Q: The target is a DUF3343 domain-containing protein from Proteinivorax, or possibly one domain of it. Its sequence is: MKKKLLITFPTTYDSIKAEEVLKQHDVSLRVRPVPREISSDCGLAIQCELDIEEQALRFLKENEVEVEGIHYI

The starting design is this 76-residue minibinder: NPPLVLNIGGLTLRSRRDAERGGKEMAHRLRDRVSPEIQAQIERLYQIAWELAEDGESDEDVAALADATLADLIAQ

Folding the sequences together gives this model.
Amino acid sequence: MKKKLLITFPTTYDSIKAEEVLKQHDVSLRVRPVPREISSDCGLAIQCELDIEEQALRFLKENEVEVEGIHYI
Amino acid sequence: NPPLVLNIGGLTLRSRRDAERGGKEMAHRLRDRVSPEIQAQIERLYQIAWELAEDGESDEDVAALADATLADLIAQ
């Protein structure tokens, strides 16, 4: 079974900015609601392939997008 | 299968084009209250909400999530 990467963010601003940044770098992604087992608060998360983790996090850091959590689902 | 309809921020969306137009309308209504960057995020929020519903997320849950997100963006 192949796990996916799920990235969560401290604010909705960061989550939408992250989607823009990653799309601009041609990262294949899916925006989805943060699963309830991860957080009871409403929010947006980014799901992508696990093998892109290092590049995705680098792109976000380079564009000053703050990340709250990294989950493997 | 009933057609997809979303209500976000008091705007009714019946298509992807409506989501694009609704996001621009909401950003315009709020232009004196939020920065241009937040206005762009509001525009994108409406498109994201439509995409979530198209992808099979519950229409009611998507609308609730989108309304909460809109409120958070306005409070930024």

Where do they meet?

A: The binder's second and third helices cover a target helix bearing T12, Y13, I16, K17 and E19, along with a strand-and-loop patch that includes R30, P33, C42, G43 and L44. All structures and binding effects here are computed predictions, not measurements. Each binder mutant is compared with the parent, meaning the best design so far.

Q: How would you describe the impact of Q41M on binding?

A: Positive, the predictions say, so this mutant becomes the parent. In helix 2, Q41 lies against target Y13 and I16 and hydrogen-bonds to the Y13 backbone. Methionine gives up that bond but extends the packing to target K17, suggesting that a flexible, nonpolar chain suits this surface. Binder D72 also gains a hydrogen bond to target T12, and binder Q76 meets Y13.

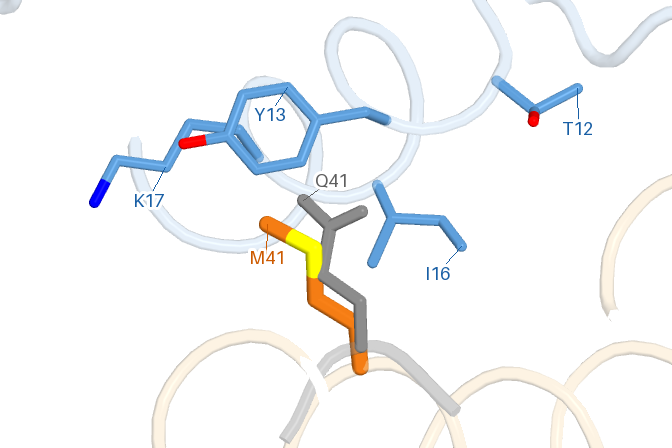
Q41M beside target T12, Y13, I16 and K17, with the old side chain gray, the new one orange and target residues blue. In every panel, a dashed line is a polar contact in that particular model; the description keeps to bonds found in a majority of the models.

Q: Does E57K reduce the binder's affinity for the target?

A: Yes, predicted affinity decreases. This loop position touches target P33 with either residue, so the contacts don't explain the loss. A positive charge may be unwelcome near target R30.

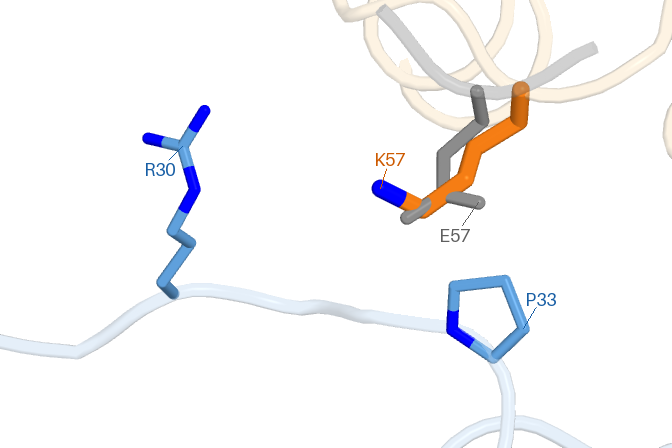
E57K with target R30 and P33.

Q: Is R44K a neutral change as far as binding goes?

A: No, it's predicted to be very detrimental. R44, in helix 2, rests on target I16 and E19 and forms a salt bridge with E19. Lysine keeps the bridge, but its packing moves from E19 to target E20, and binder L52 shifts from target P33 to R32. Charge alone seems insufficient; arginine's reach and broad tip may matter.

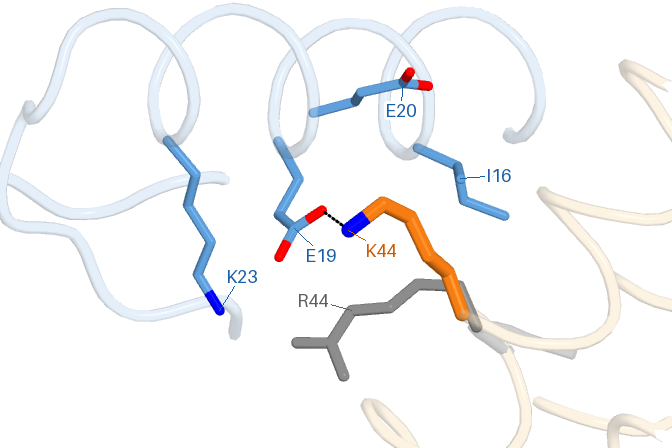
R44K with target I16, E19, E20 and K23.

Q: What impact does E37W have on binding?

A: A strongly negative one, as modelled. From helix 2, E37 packs against and hydrogen-bonds to target Y13 while pairing with the charge of target K17. Tryptophan preserves both Y13 interactions but loses the salt bridge, which probably accounts for part of the damage.

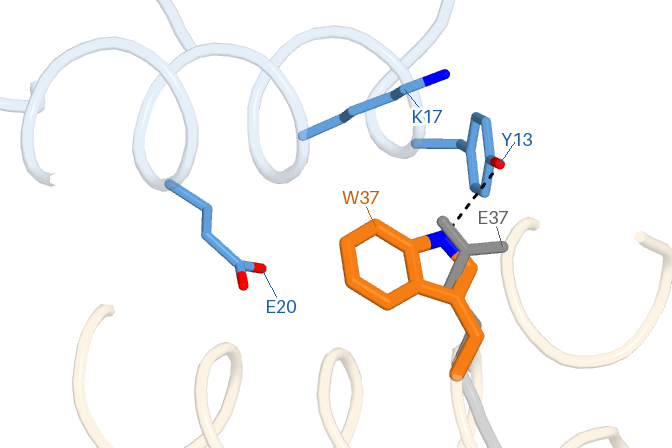
E37W with target Y13, K17 and E20.

Q: Does R44Y reduce affinity?

A: Yes, computed affinity falls sharply. Tyrosine leans on target E20, abandoning arginine's contacts with target I16 and E19. A neutral ring cannot replace the salt bridge, a likely contributor to the loss.

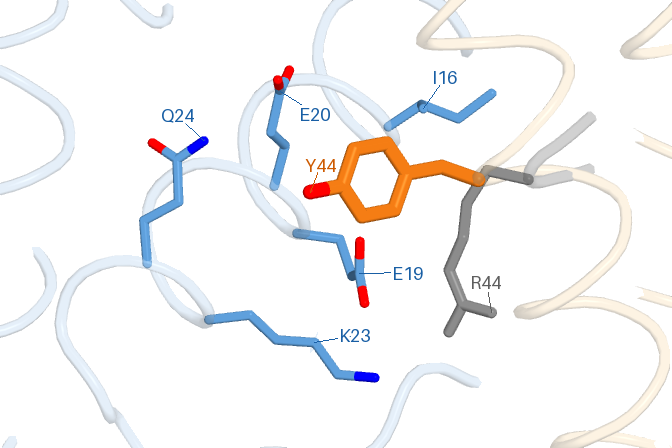
R44Y with target I16, E19, E20, K23 and Q24.

Q: Is I48L neutral for binding?

A: No, it's expected to be detrimental. I48, in helix 2, only grazes target I16, E19 and V31. Leucine settles against V31, but binder L52 loses its contact with target P33. The different branching may disturb neighbouring packing.

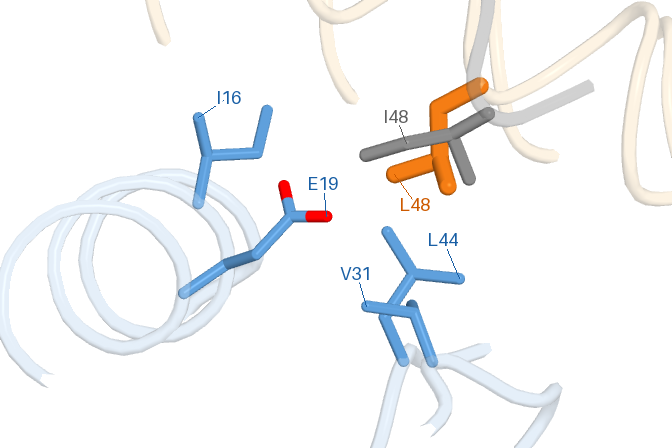
I48L with target I16, E19, V31 and L44.

Q: How would you describe the effect of E37A?

A: Negative, by prediction. Alanine makes no lasting target contact, giving up glutamate's interactions with target Y13 and K17. Both replacements here lose the salt bridge, which points to a role for charge, though the contacts don't explain why tryptophan fares worse.

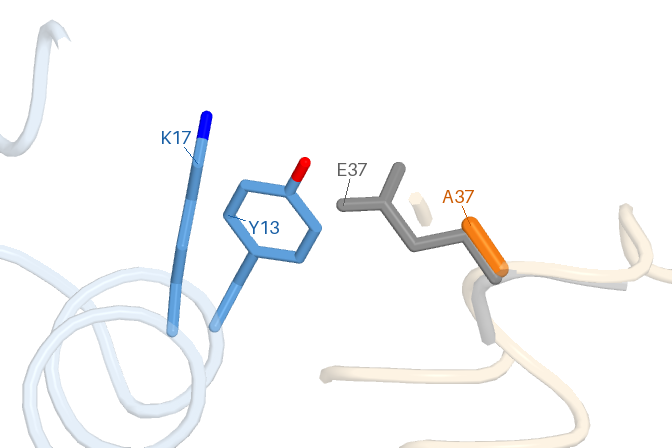
E37A with target Y13 and K17.

Q: Does L73I weaken binding?

A: Yes, modelled binding weakens. L73, in helix 3, touches target Y13, and isoleucine adds target I16. Binder D72 gains hydrogen bonds to the backbone of target T12 and Y13, but binder E37 loses its bond to Y13. That loss may outweigh the gains, though the cause is unclear.

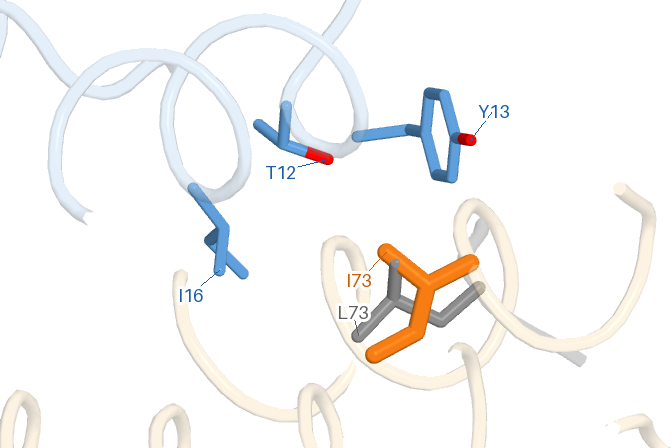
L73I with target T12, Y13 and I16.

Q: Is M41A a neutral mutation?

A: No, the prediction is unfavorable. Alanine still meets target Y13 and I16 but falls short of K17. Binder E37 also loses its salt bridge, binder L52 its contact with target P33, and binder D72 its bond to target T12. Methionine's length may help seat the wider interface.

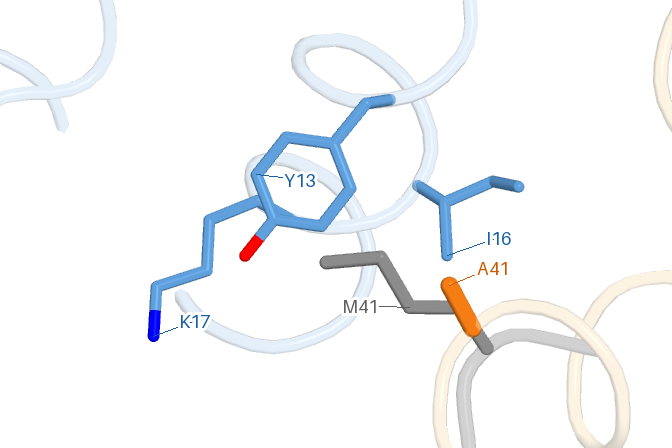
M41A with target Y13, I16 and K17.

Q: How does L65Q affect binding?

A: Very negatively, in the predictions. L65, in helix 3, nestles among target P33, C42, G43 and L44. Glutamine hydrogen-bonds to the G43 backbone but packs only against C42 and L44, and binder D72 loses its bond to target T12. This largely nonpolar patch probably cannot repay the cost of taking an amide out of water.

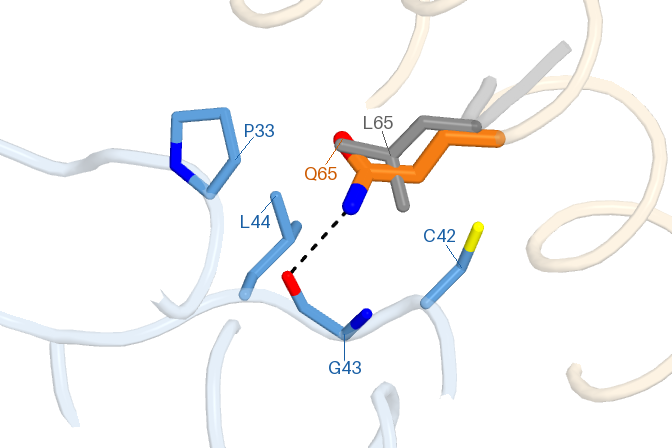
L65Q with target P33, C42, G43 and L44.

Q: Does E57Y reduce affinity?

A: No, predicted affinity increases, and the mutation joins Q41M in the parent. Both residues contact target P33 from the binder's loop. Aromatic rings often stack well against proline, so tyrosine may make more of that contact than glutamate or lysine does.

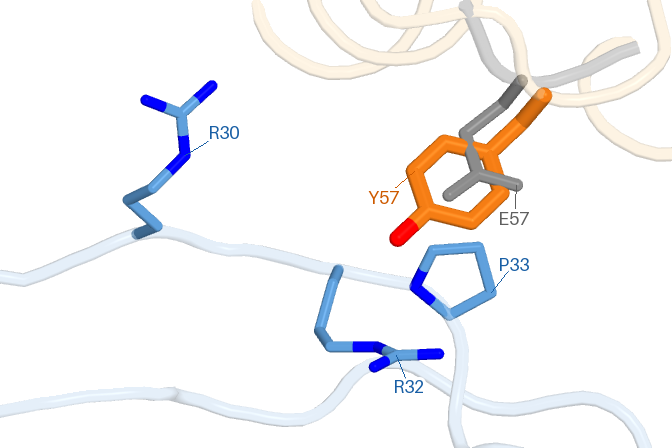
E57Y with target R30, R32 and P33.

Q: Is D67N neutral as far as binding goes?

A: Yes, it's computed to be about neutral, and the parent keeps D67. Neither residue at this helix 3 position engages the target consistently, which may be why removing the charge matters little.

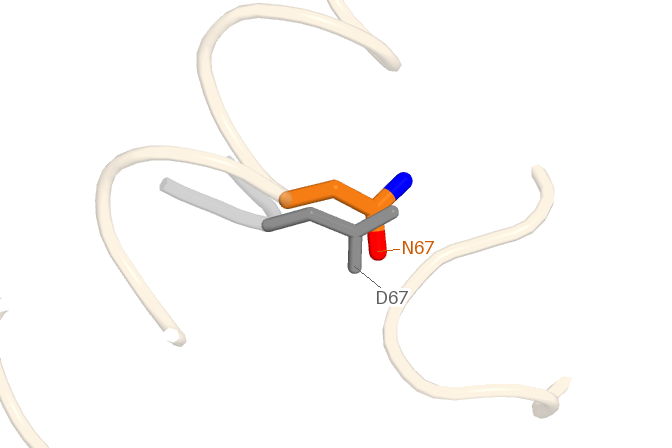
D67N, with no target residue near enough to show.

Q: How would you describe the impact of D55W?

A: Negligible, as predicted, so it isn't carried forward. D55, in helix 2, forms a salt bridge with target R30, whereas tryptophan lies against that arginine. One interaction may roughly compensate for the other.

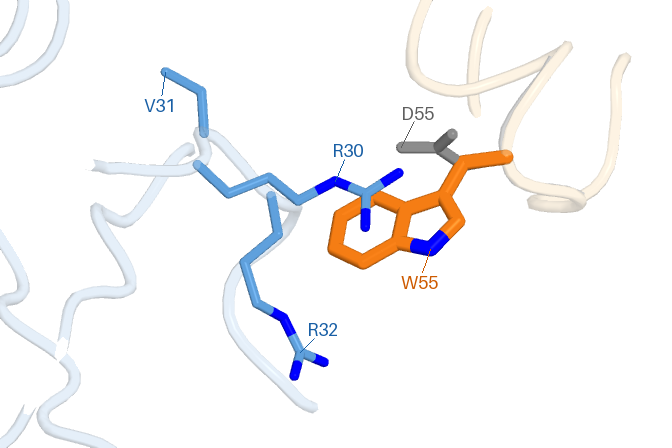
D55W with target R30, V31 and R32.

Q: Does I48S lower the binder's affinity?

A: Yes, expected affinity drops steeply. In the current parent, I48 sits against target V31. Serine trades that for a hydrogen bond to target E19, and a salt bridge between binder D61 and target R36 disappears. Together with the leucine result, this suggests that both nonpolar bulk and shape count here.

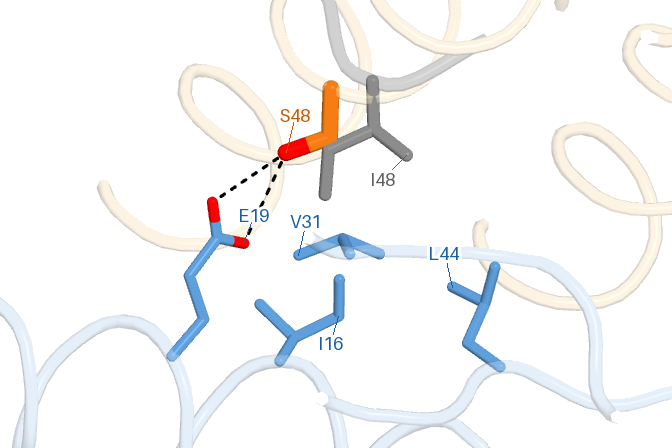
I48S with target I16, E19, V31 and L44.

Q: Is L73Q a neutral change?

A: Yes, roughly neutral in the predictions, so the parent stands. Leucine now touches target Y13 and I16, while glutamine has no stable partner. Binder M41, R44 and L65 each shed some packing, but binder L45 and I48 gain some, perhaps offsetting the losses.

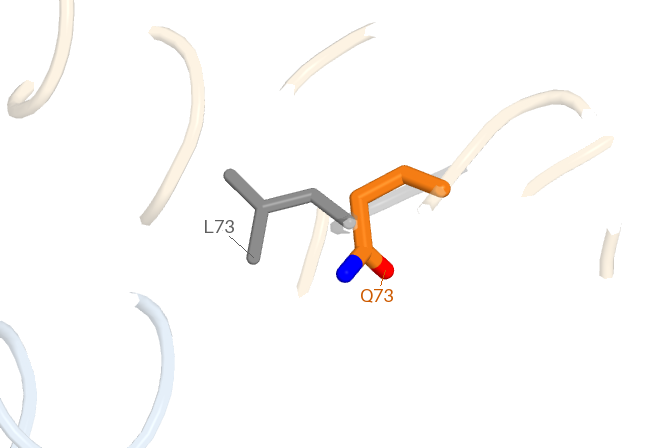
L73Q, with the old binder overlaid on the new pose and no target residue near enough to show.

Q: What is the effect of R44P on binding?

A: Strongly negative, as computed. Proline merely brushes target I16 and loses the salt bridge to target E19. The bridges from binder E37 and D61 go too, as does binder L52's contact with target P33. Lacking a backbone amide hydrogen, proline may also distort helix 2.

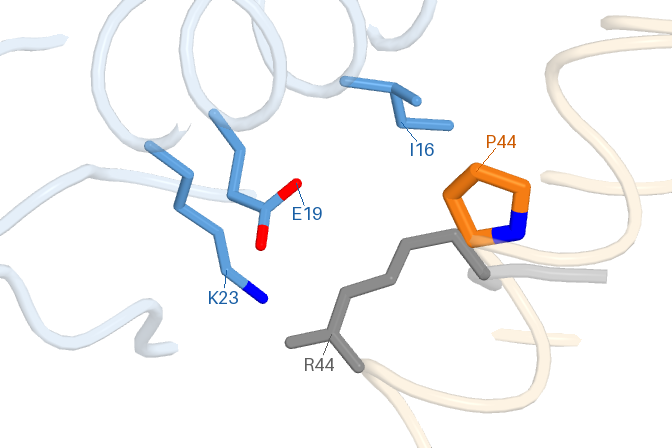
R44P with target I16, E19 and K23.

Q: Does T69N reduce affinity for the target?

A: No, modelled affinity rises, and this mutant becomes the parent. T69, in helix 3, simply rests on target T12. Asparagine keeps that contact, reaches target L44, and hydrogen-bonds to T12 and the backbone of target C42. Its amide seems well placed to link both parts of the site. Binder A68 also gains packing against C42, and binder D72 and L73 against T12, while binder R44 loses packing on target E19 but keeps the salt bridge.

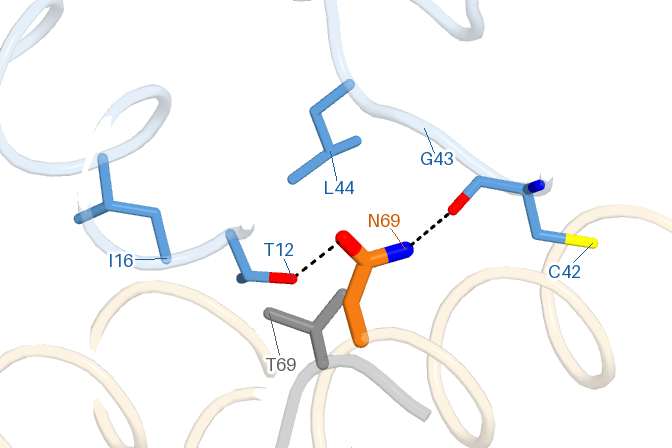
T69N with target T12, I16, C42, G43 and L44.

Q: Which design is best overall?

A: The one combining Q41M, E57Y and T69N. It is predicted to bind far better than the starting design, with a confidently modelled interface. Its sequence is: NPPLVLNIGGLTLRSRRDAERGGKEMAHRLRDRVSPEIQAMIERLYQIAWELAEDGYSDEDVAALADANLADLIAQ

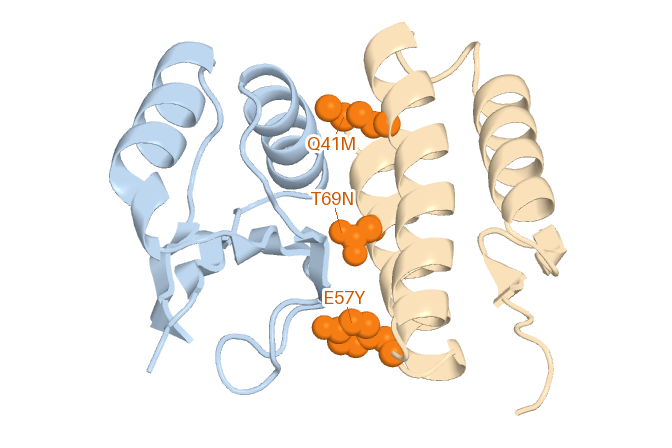
The whole final complex, with the target pale blue, the binder pale orange and side chains that differ from the start as orange spheres.

Q: So what does this target want from a binder?

A: Along the target helix, the predictions favor a long, nonpolar methionine at binder position 41, covering target Y13, I16 and K17. Flanking it, they favor glutamate at 37 for target K17 and arginine at 44 for target E19.

Over the strands and loop, they favor isoleucine at binder position 48 against target V31, tyrosine at 57 against target P33, and leucine at 65 among target P33, C42, G43 and L44. Asparagine at 69 supplies hydrogen bonds to target T12 and C42. Binder positions 55 and 67 tolerate the mutations tried, while 73 accepts glutamine but not isoleucine.

The predictions argue against removing the charge at 37, shortening 41, placing lysine at 57, or replacing binder R44 or I48, even with similar residues. They also disfavor trading nonpolar packing at 48 or 65 for a polar side chain, even one that makes a new hydrogen bond.